The starting design was a 125-residue nanobody modelled against uracil-DNA glycosylase from Longibaculum muris.

Target sequence: MTLLPNYVDDSWKELLSDDFIEKLNVIEKTLDRMPLHDCGYAYFPKKDKIMRFLSLDLQNIKCIILGMEPYPSWYINEDGKIEGVATGRSFEVKNVKSWQQKFKQASLINILKAIVFNETGQKKTIAEIRNDIDNGDFQMSEPPEWFDKREQSGVLFLNATLTVKPDQPDSHTQLWEAVMNDVMKYIDKKNKNVKWLLFGKNAKQRVIFTIGENNNQYHCCHPRLPQFVDENIFKNIEEIKWNL

Starting binder sequence: QVQLVESGGGLVQTGGSLRLSCAASGRTFSDYSMGWFRQAPGKEREFVSSIGRIGGVIFYANSVKGRFTISRDNAKNTVYLQMNSLKAEDTAVYYCAASRYVIGISGGESFVDYWGQGTQVTVSS

Modelled complex:
């Protein structure tokens, strides 16, 4: 199984030059030789999810929500098997299947709160939001469907680094830097209308270093901080219906 | 283990056509990228063409682009090289290659996991 997904959309074909493929082969060989962590995995997400964004039509992408790297954490599922939290989409948490579920990722909680604030004009607690969803006062797709629908609507959930060692944040930043520079430059060249949502100083600097500054880049504080909700970054992306 | 067996080589006149086949046995064929390399007498083996595991990523050497077409049939565990408008310079032993990685033009041999024994193609003028 290679890093390339089973379906690569035609819009990415010019990215897949001989030079780019050589870089990917080096990364894949490096990943394949990594020792297993005690959890039974060498890295997250699973190989077939790492470059899932290549299956999207680049011309349909309207906005990018940029994360810095995949979640390094893992959990034991209902079958008693270990799974990584990372899915290959930024900010998506594999084991969060319902907004009613308690979960630790403050960033995802604050993203939900910011969407509710954007759509209703009201800042609500997580308990109030859960109530509103449960009783039908606020319509919001459950997390797996929500991410699928936003992707279908033109949201790319991209990480600047595409893998991570279990329990070791920042472990693969250098591994992916050159390839992800090529990807970001390609996106910028091929789709000039894409709006970048840049959460925190690190994401802003990462994009500006690679493609320069422009008027389609929107910056706010990181969603782990409660001030993220107050900044209401989603108001800048009117072409996306964020809750449905 | 993967075993690769080439066939379809032979003698052909300039301007003619041949179709090479490479049958794979052993591990799952659909997990491998496939390629063709060739070696003329007294020369180093050179890249000819490659195709990704599901057929989406294809490379050709400049010397064969437009004349050769690579394809694969995962149901038959076979990769093909259709060679048209053959030239004397195409005379070589043709080797099938398999890799768990994508086989590129410039670095391709260093990522090959399995080689066939080769099939002779001779183009007479």

Numbering is sequential along each chain, with no antibody scheme. All structures and binding effects were computed and remain untested by experiment.

The binder sat against the target's N-terminal region. In CDR2, R53 hydrogen-bonded to target T2 and N6, I54 rested on that N6, and F59 covered target S17, D18 and I21. CDR3 followed a helical stretch: I105 and S106 held target D18, V102 and F111 met target N25, and Y101 reached target E28, K29 and D32. Each variant was built from, and compared with, the best design so far, the incumbent.

## Variant 1: positions 101 and 111

Checked in silico, Y101->Q with F111->I looked like a large downgrade. Y101 had packed against target E28 and K29 and hydrogen-bonded to D32, while F111 had leaned on target N25. The variant could not be placed reliably, so its contacts were unknown. Removing both rings plausibly cost broad packing along the helix.

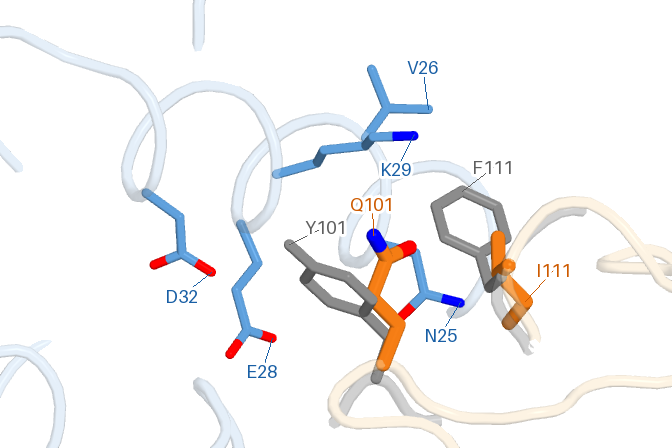
Y101->Q and F111->I overlaid on the incumbent's pose near target N25, E28, K29 and D32, with old side chains gray, new ones orange and target residues blue. Each close-up shows one of several predicted models, with close polar atoms joined by dashes; the description keeps to bonds found in a majority of the models.

## Variant 2: positions 57 and 101

For V57->N with Y101->L, predicted affinity was sharply down. V57 had only grazed target L4 and L16, and no dependable binding geometry emerged afterward. Leucine is hydrophobic but cannot reproduce tyrosine's hydrogen bond to target D32, making position 101 the likelier cause.

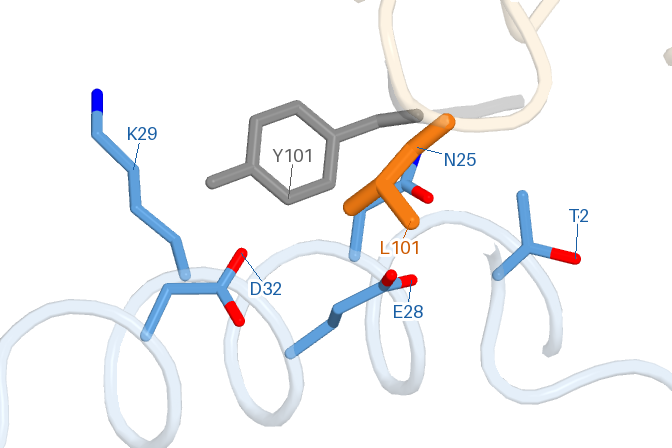
Y101->L on the incumbent's pose, beside target E28, K29 and D32.

## Variant 3: positions 53 and 106

The variant carrying R53->Y and S106->K was predicted to bind less strongly. Y53 kept the hydrogen bond to target N6, lost that to T2 and packed against M1. K106 kept the backbone bond to target D18 but traded the side-chain bond for a salt bridge with target D19. The new contacts apparently did not repay the old, perhaps because exposed salt bridges compete with water.

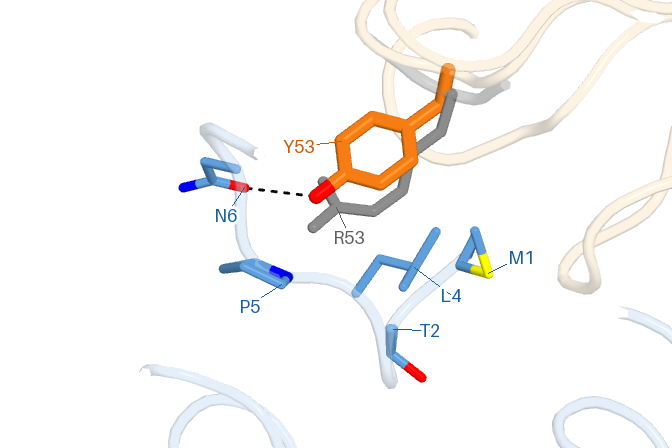
R53->Y among target M1, T2, L4, P5 and N6.

## Variant 4: positions 101 and 105

The computed consequence of Y101->G with I105->R was greatly weakened binding. No trustworthy pose remained. Glycine removed the side chain that had spanned target E28, K29 and D32. I105 had packed and backbone-bonded against target D18, and any attraction between that acid and arginine seemed insufficient to compensate.

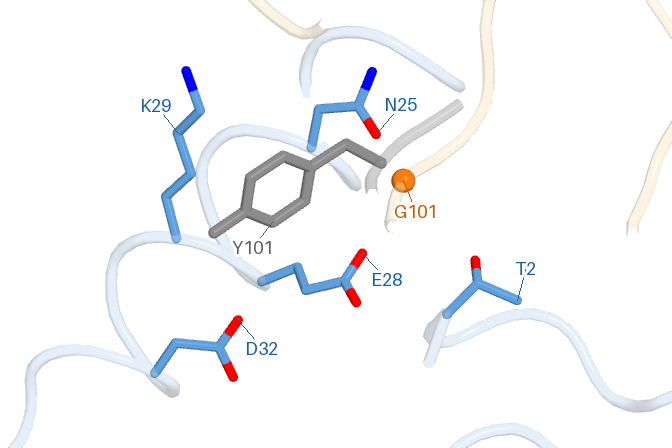
Y101->G opposite target E28, K29 and D32.

## Variant 5: positions 100 and 105

R100->I with I105->E was compared with the incumbent, and its modelled binding was judged far worse. R100 had only brushed target T2 and E28, and the new contacts could not be established. Glutamate at 105 may have been repelled by target D18, while losing arginine also removed positive charge near an acidic surface.

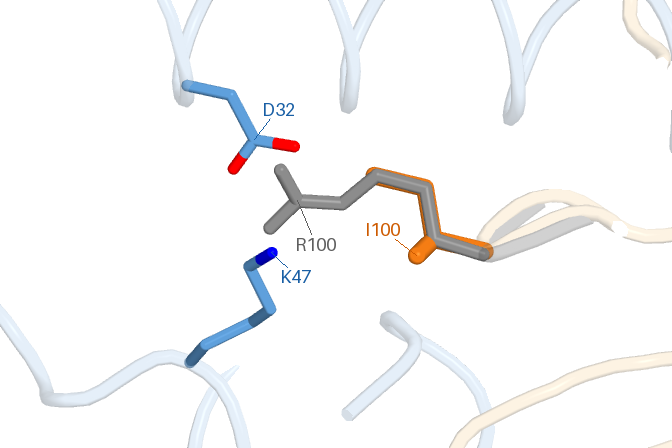
R100->I on the incumbent's pose, with target D32 and K47.

## Variant 6: positions 100 and 111

R100->K with F111->Y was flagged as a predicted affinity gain, and both replacements entered the incumbent. F111 had packed against target N25 alone; Y111 hydrogen-bonded to target E22 and lay against E22, N25 and K29. K100 stayed peripheral, skimming target M1 and T2. The contacts suggested a benefit from keeping the ring and adding a hydroxyl, although neither replacement was tested alone.

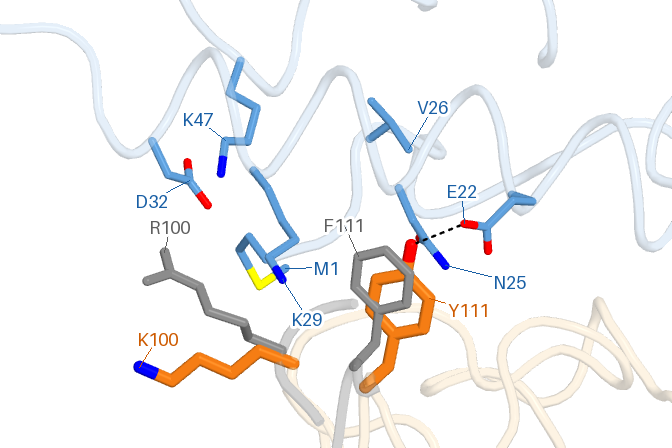
F111->Y and R100->K, with target residues including M1, E22, N25 and K29.

## Variant 7: positions 101 and 107

In silico, Y101->E with G107->R appeared to make a much poorer binder. G107 had made only glancing contact with target E22, and the variant had no reliable pose. Glutamate at 101 would have faced the acidic target E28 and D32, and arginine may have strained a loop shape that glycine allowed.

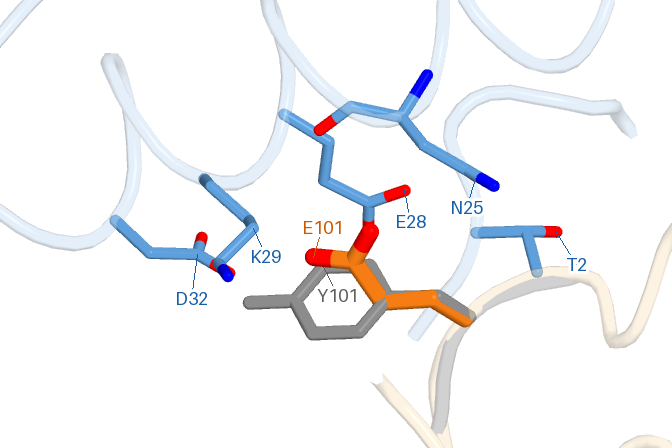
Y101->E on the incumbent's pose, facing target E28, K29 and D32.

## Variant 8: positions 53 and 101

With R53->H and Y101->M, computed affinity fell steeply. The incumbent's R53 had hydrogen-bonded to target N6, which the shorter histidine might not reach. Methionine offered neither tyrosine's flat face nor its hydroxyl for target D32. The complex was too uncertain to confirm either explanation.

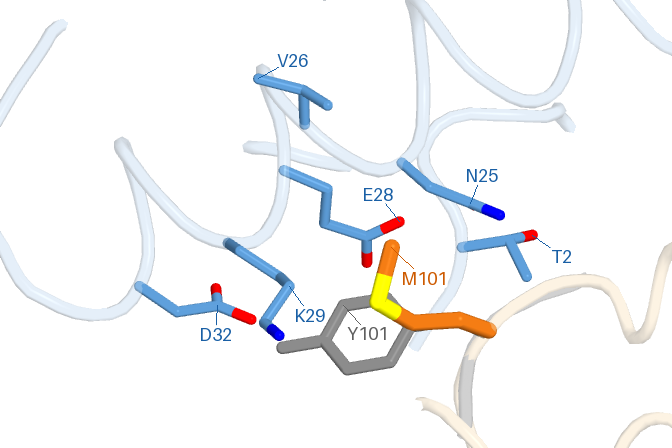
Y101->M on the incumbent's pose, near target E28, K29 and D32.

## Variant 9: positions 101 and 111

The Y101->V and Y111->W variant was expected to bind far less strongly. The tyrosines had hydrogen-bonded to target D32 and E22 respectively, and their successors could not be located with confidence. Valine was probably too short and nonpolar to stand in at 101, but tryptophan's share of the loss could not be separated.

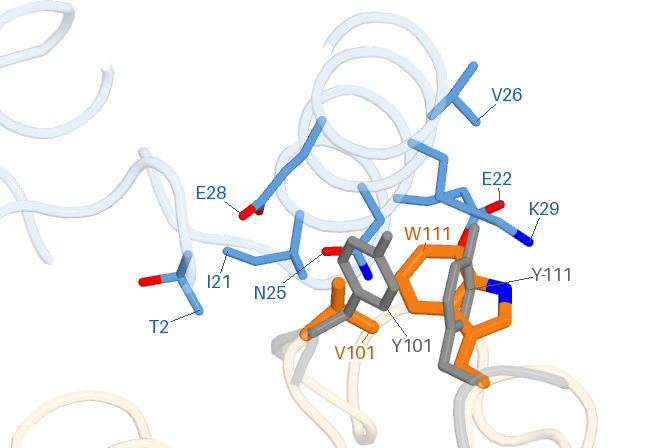
Y111->W and Y101->V on the incumbent's pose, along target E22, N25, E28 and K29.

## Variant 10: positions 106 and 111

The modelled result of S106->G with Y111->W was much weaker binding. W111 retained tyrosine's partners, including the hydrogen bond to target E22, and added target V26. G106 kept only the backbone bond to target D18. Elsewhere, binder R53 lost its bond to target N6, and binder F59 exchanged target S17 and D18 for L16. A bulkier ring or a looser loop may have shifted CDR2, so extra local packing was a poor guide to the whole interface.

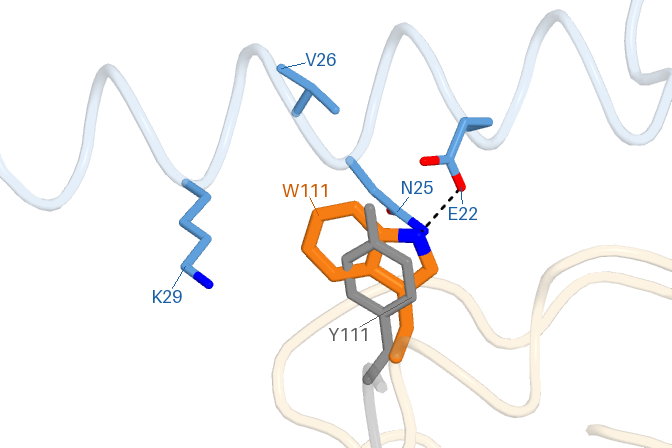
Y111->W against target E22, N25, V26 and K29.

## Variant 11: positions 102 and 111

Set against the incumbent, V102->I with Y111->Q was judged far worse in predicted binding. V102 had touched target I21 and made a backbone hydrogen bond with N25. No credible arrangement was found for the variant. Isoleucine was the milder change, so losing the ring at 111 against target E22, N25 and K29 seemed the likelier cause.

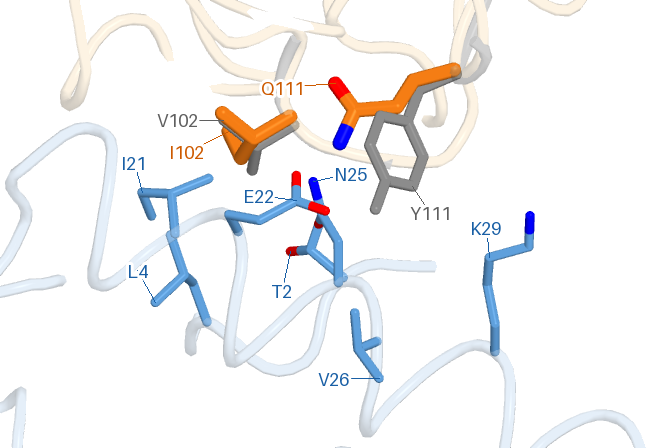
V102->I and Y111->Q on the incumbent's pose, near target I21, E22, N25 and K29.

## Variant 12: positions 105 and 111

I105->K with Y111->F was flagged for a large predicted affinity loss. Phenylalanine lacked the hydroxyl that had bonded to target E22, and lysine replaced the branched side chain resting on target D18. The pose became uncertain. Since the starting design had sat on the target with F111, suspicion fell on lysine as well as the missing hydroxyl.

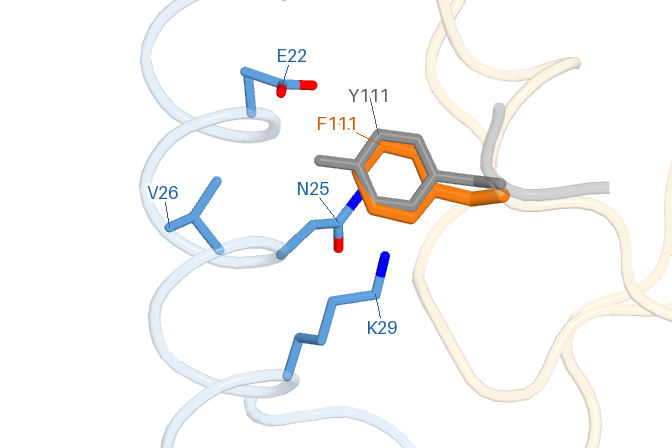
Y111->F beside target E22, N25, V26 and K29.

## Variant 13: positions 33 and 59

Checked computationally, S33->I with F59->Y looked like a severe step down. Binder S33, in CDR1, had scarcely reached target T2, whereas F59 had fitted against target S17, D18 and I21. Added bulk at 33 or a poorly accommodated hydroxyl at 59 was conceivable, but without a reliable pose the contacts did not explain the result.

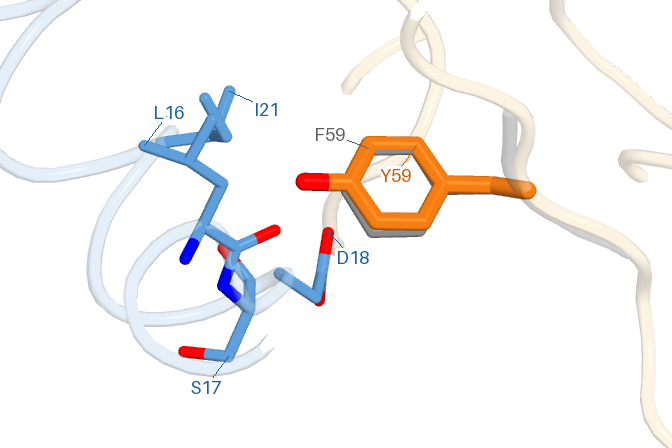
F59->Y on the incumbent's pose, over target L16, S17, D18 and I21.

## Variant 14: positions 102 and 104

For V102->Y with G104->N, predicted affinity was up, and both replacements were carried forward. Y102 kept valine's contacts with target I21 and N25 and extended onto T2 and L4. G104 had hardly met target D18; N104 hydrogen-bonded to its backbone and side chain and to target E22, and packed against D18 and I21. Binder V57 also gained contact with target I21. Both larger side chains appeared to fill unused space, though their contributions were not separated.

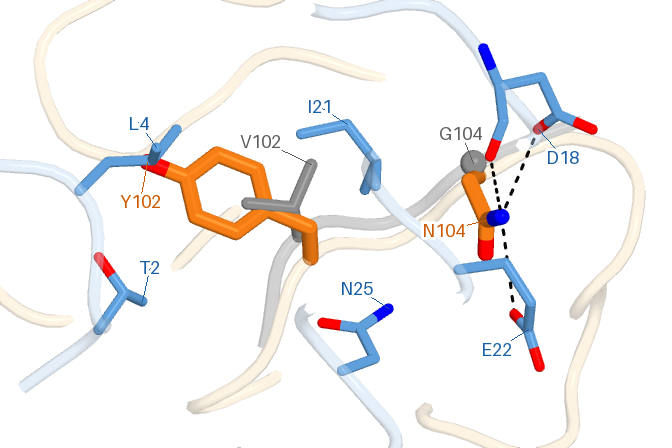
V102->Y and G104->N among target T2, L4, D18, I21, E22 and N25.

## The resulting design and the target's preferences

Variant 14 was the best design overall. It carried R100->K, V102->Y, G104->N and F111->Y, had a confidently modelled interface, and was predicted to bind far better than the start.

Final binder sequence: QVQLVESGGGLVQTGGSLRLSCAASGRTFSDYSMGWFRQAPGKEREFVSSIGRIGGVIFYANSVKGRFTISRDNAKNTVYLQMNSLKAEDTAVYYCAASKYYINISGGESYVDYWGQGTQVTVSS

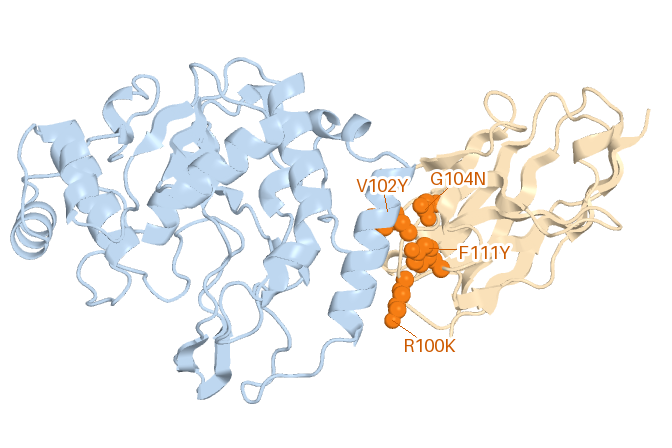
The final complex, with the target pale blue, the binder pale orange and side chains that differ from the start as orange spheres.

The predictions favored a CDR3 combining aromatic packing with neutral hydrogen-bond donors for the target's acidic helix. That meant tyrosine at 101 for target E28, K29 and D32, at 111 for target E22 and N25, and at 102 for target T2, L4 and I21. Around target D18, they favored asparagine at 104, isoleucine at 105 and serine at 106. In CDR2, they favored keeping the long donor R53 toward target T2, L4 and N6, supported by hydrophobic I54, V57 and F59.

The predictions argued against replacing Y101, putting either charge at 105, removing the hydroxyl at 106, or using tryptophan or a nonaromatic residue at 111. Variants altering R53 or F59 also fared worse. Because every variant carried two replacements, these preferences remained inferences from pairs, with the need for Y101 the most consistently supported.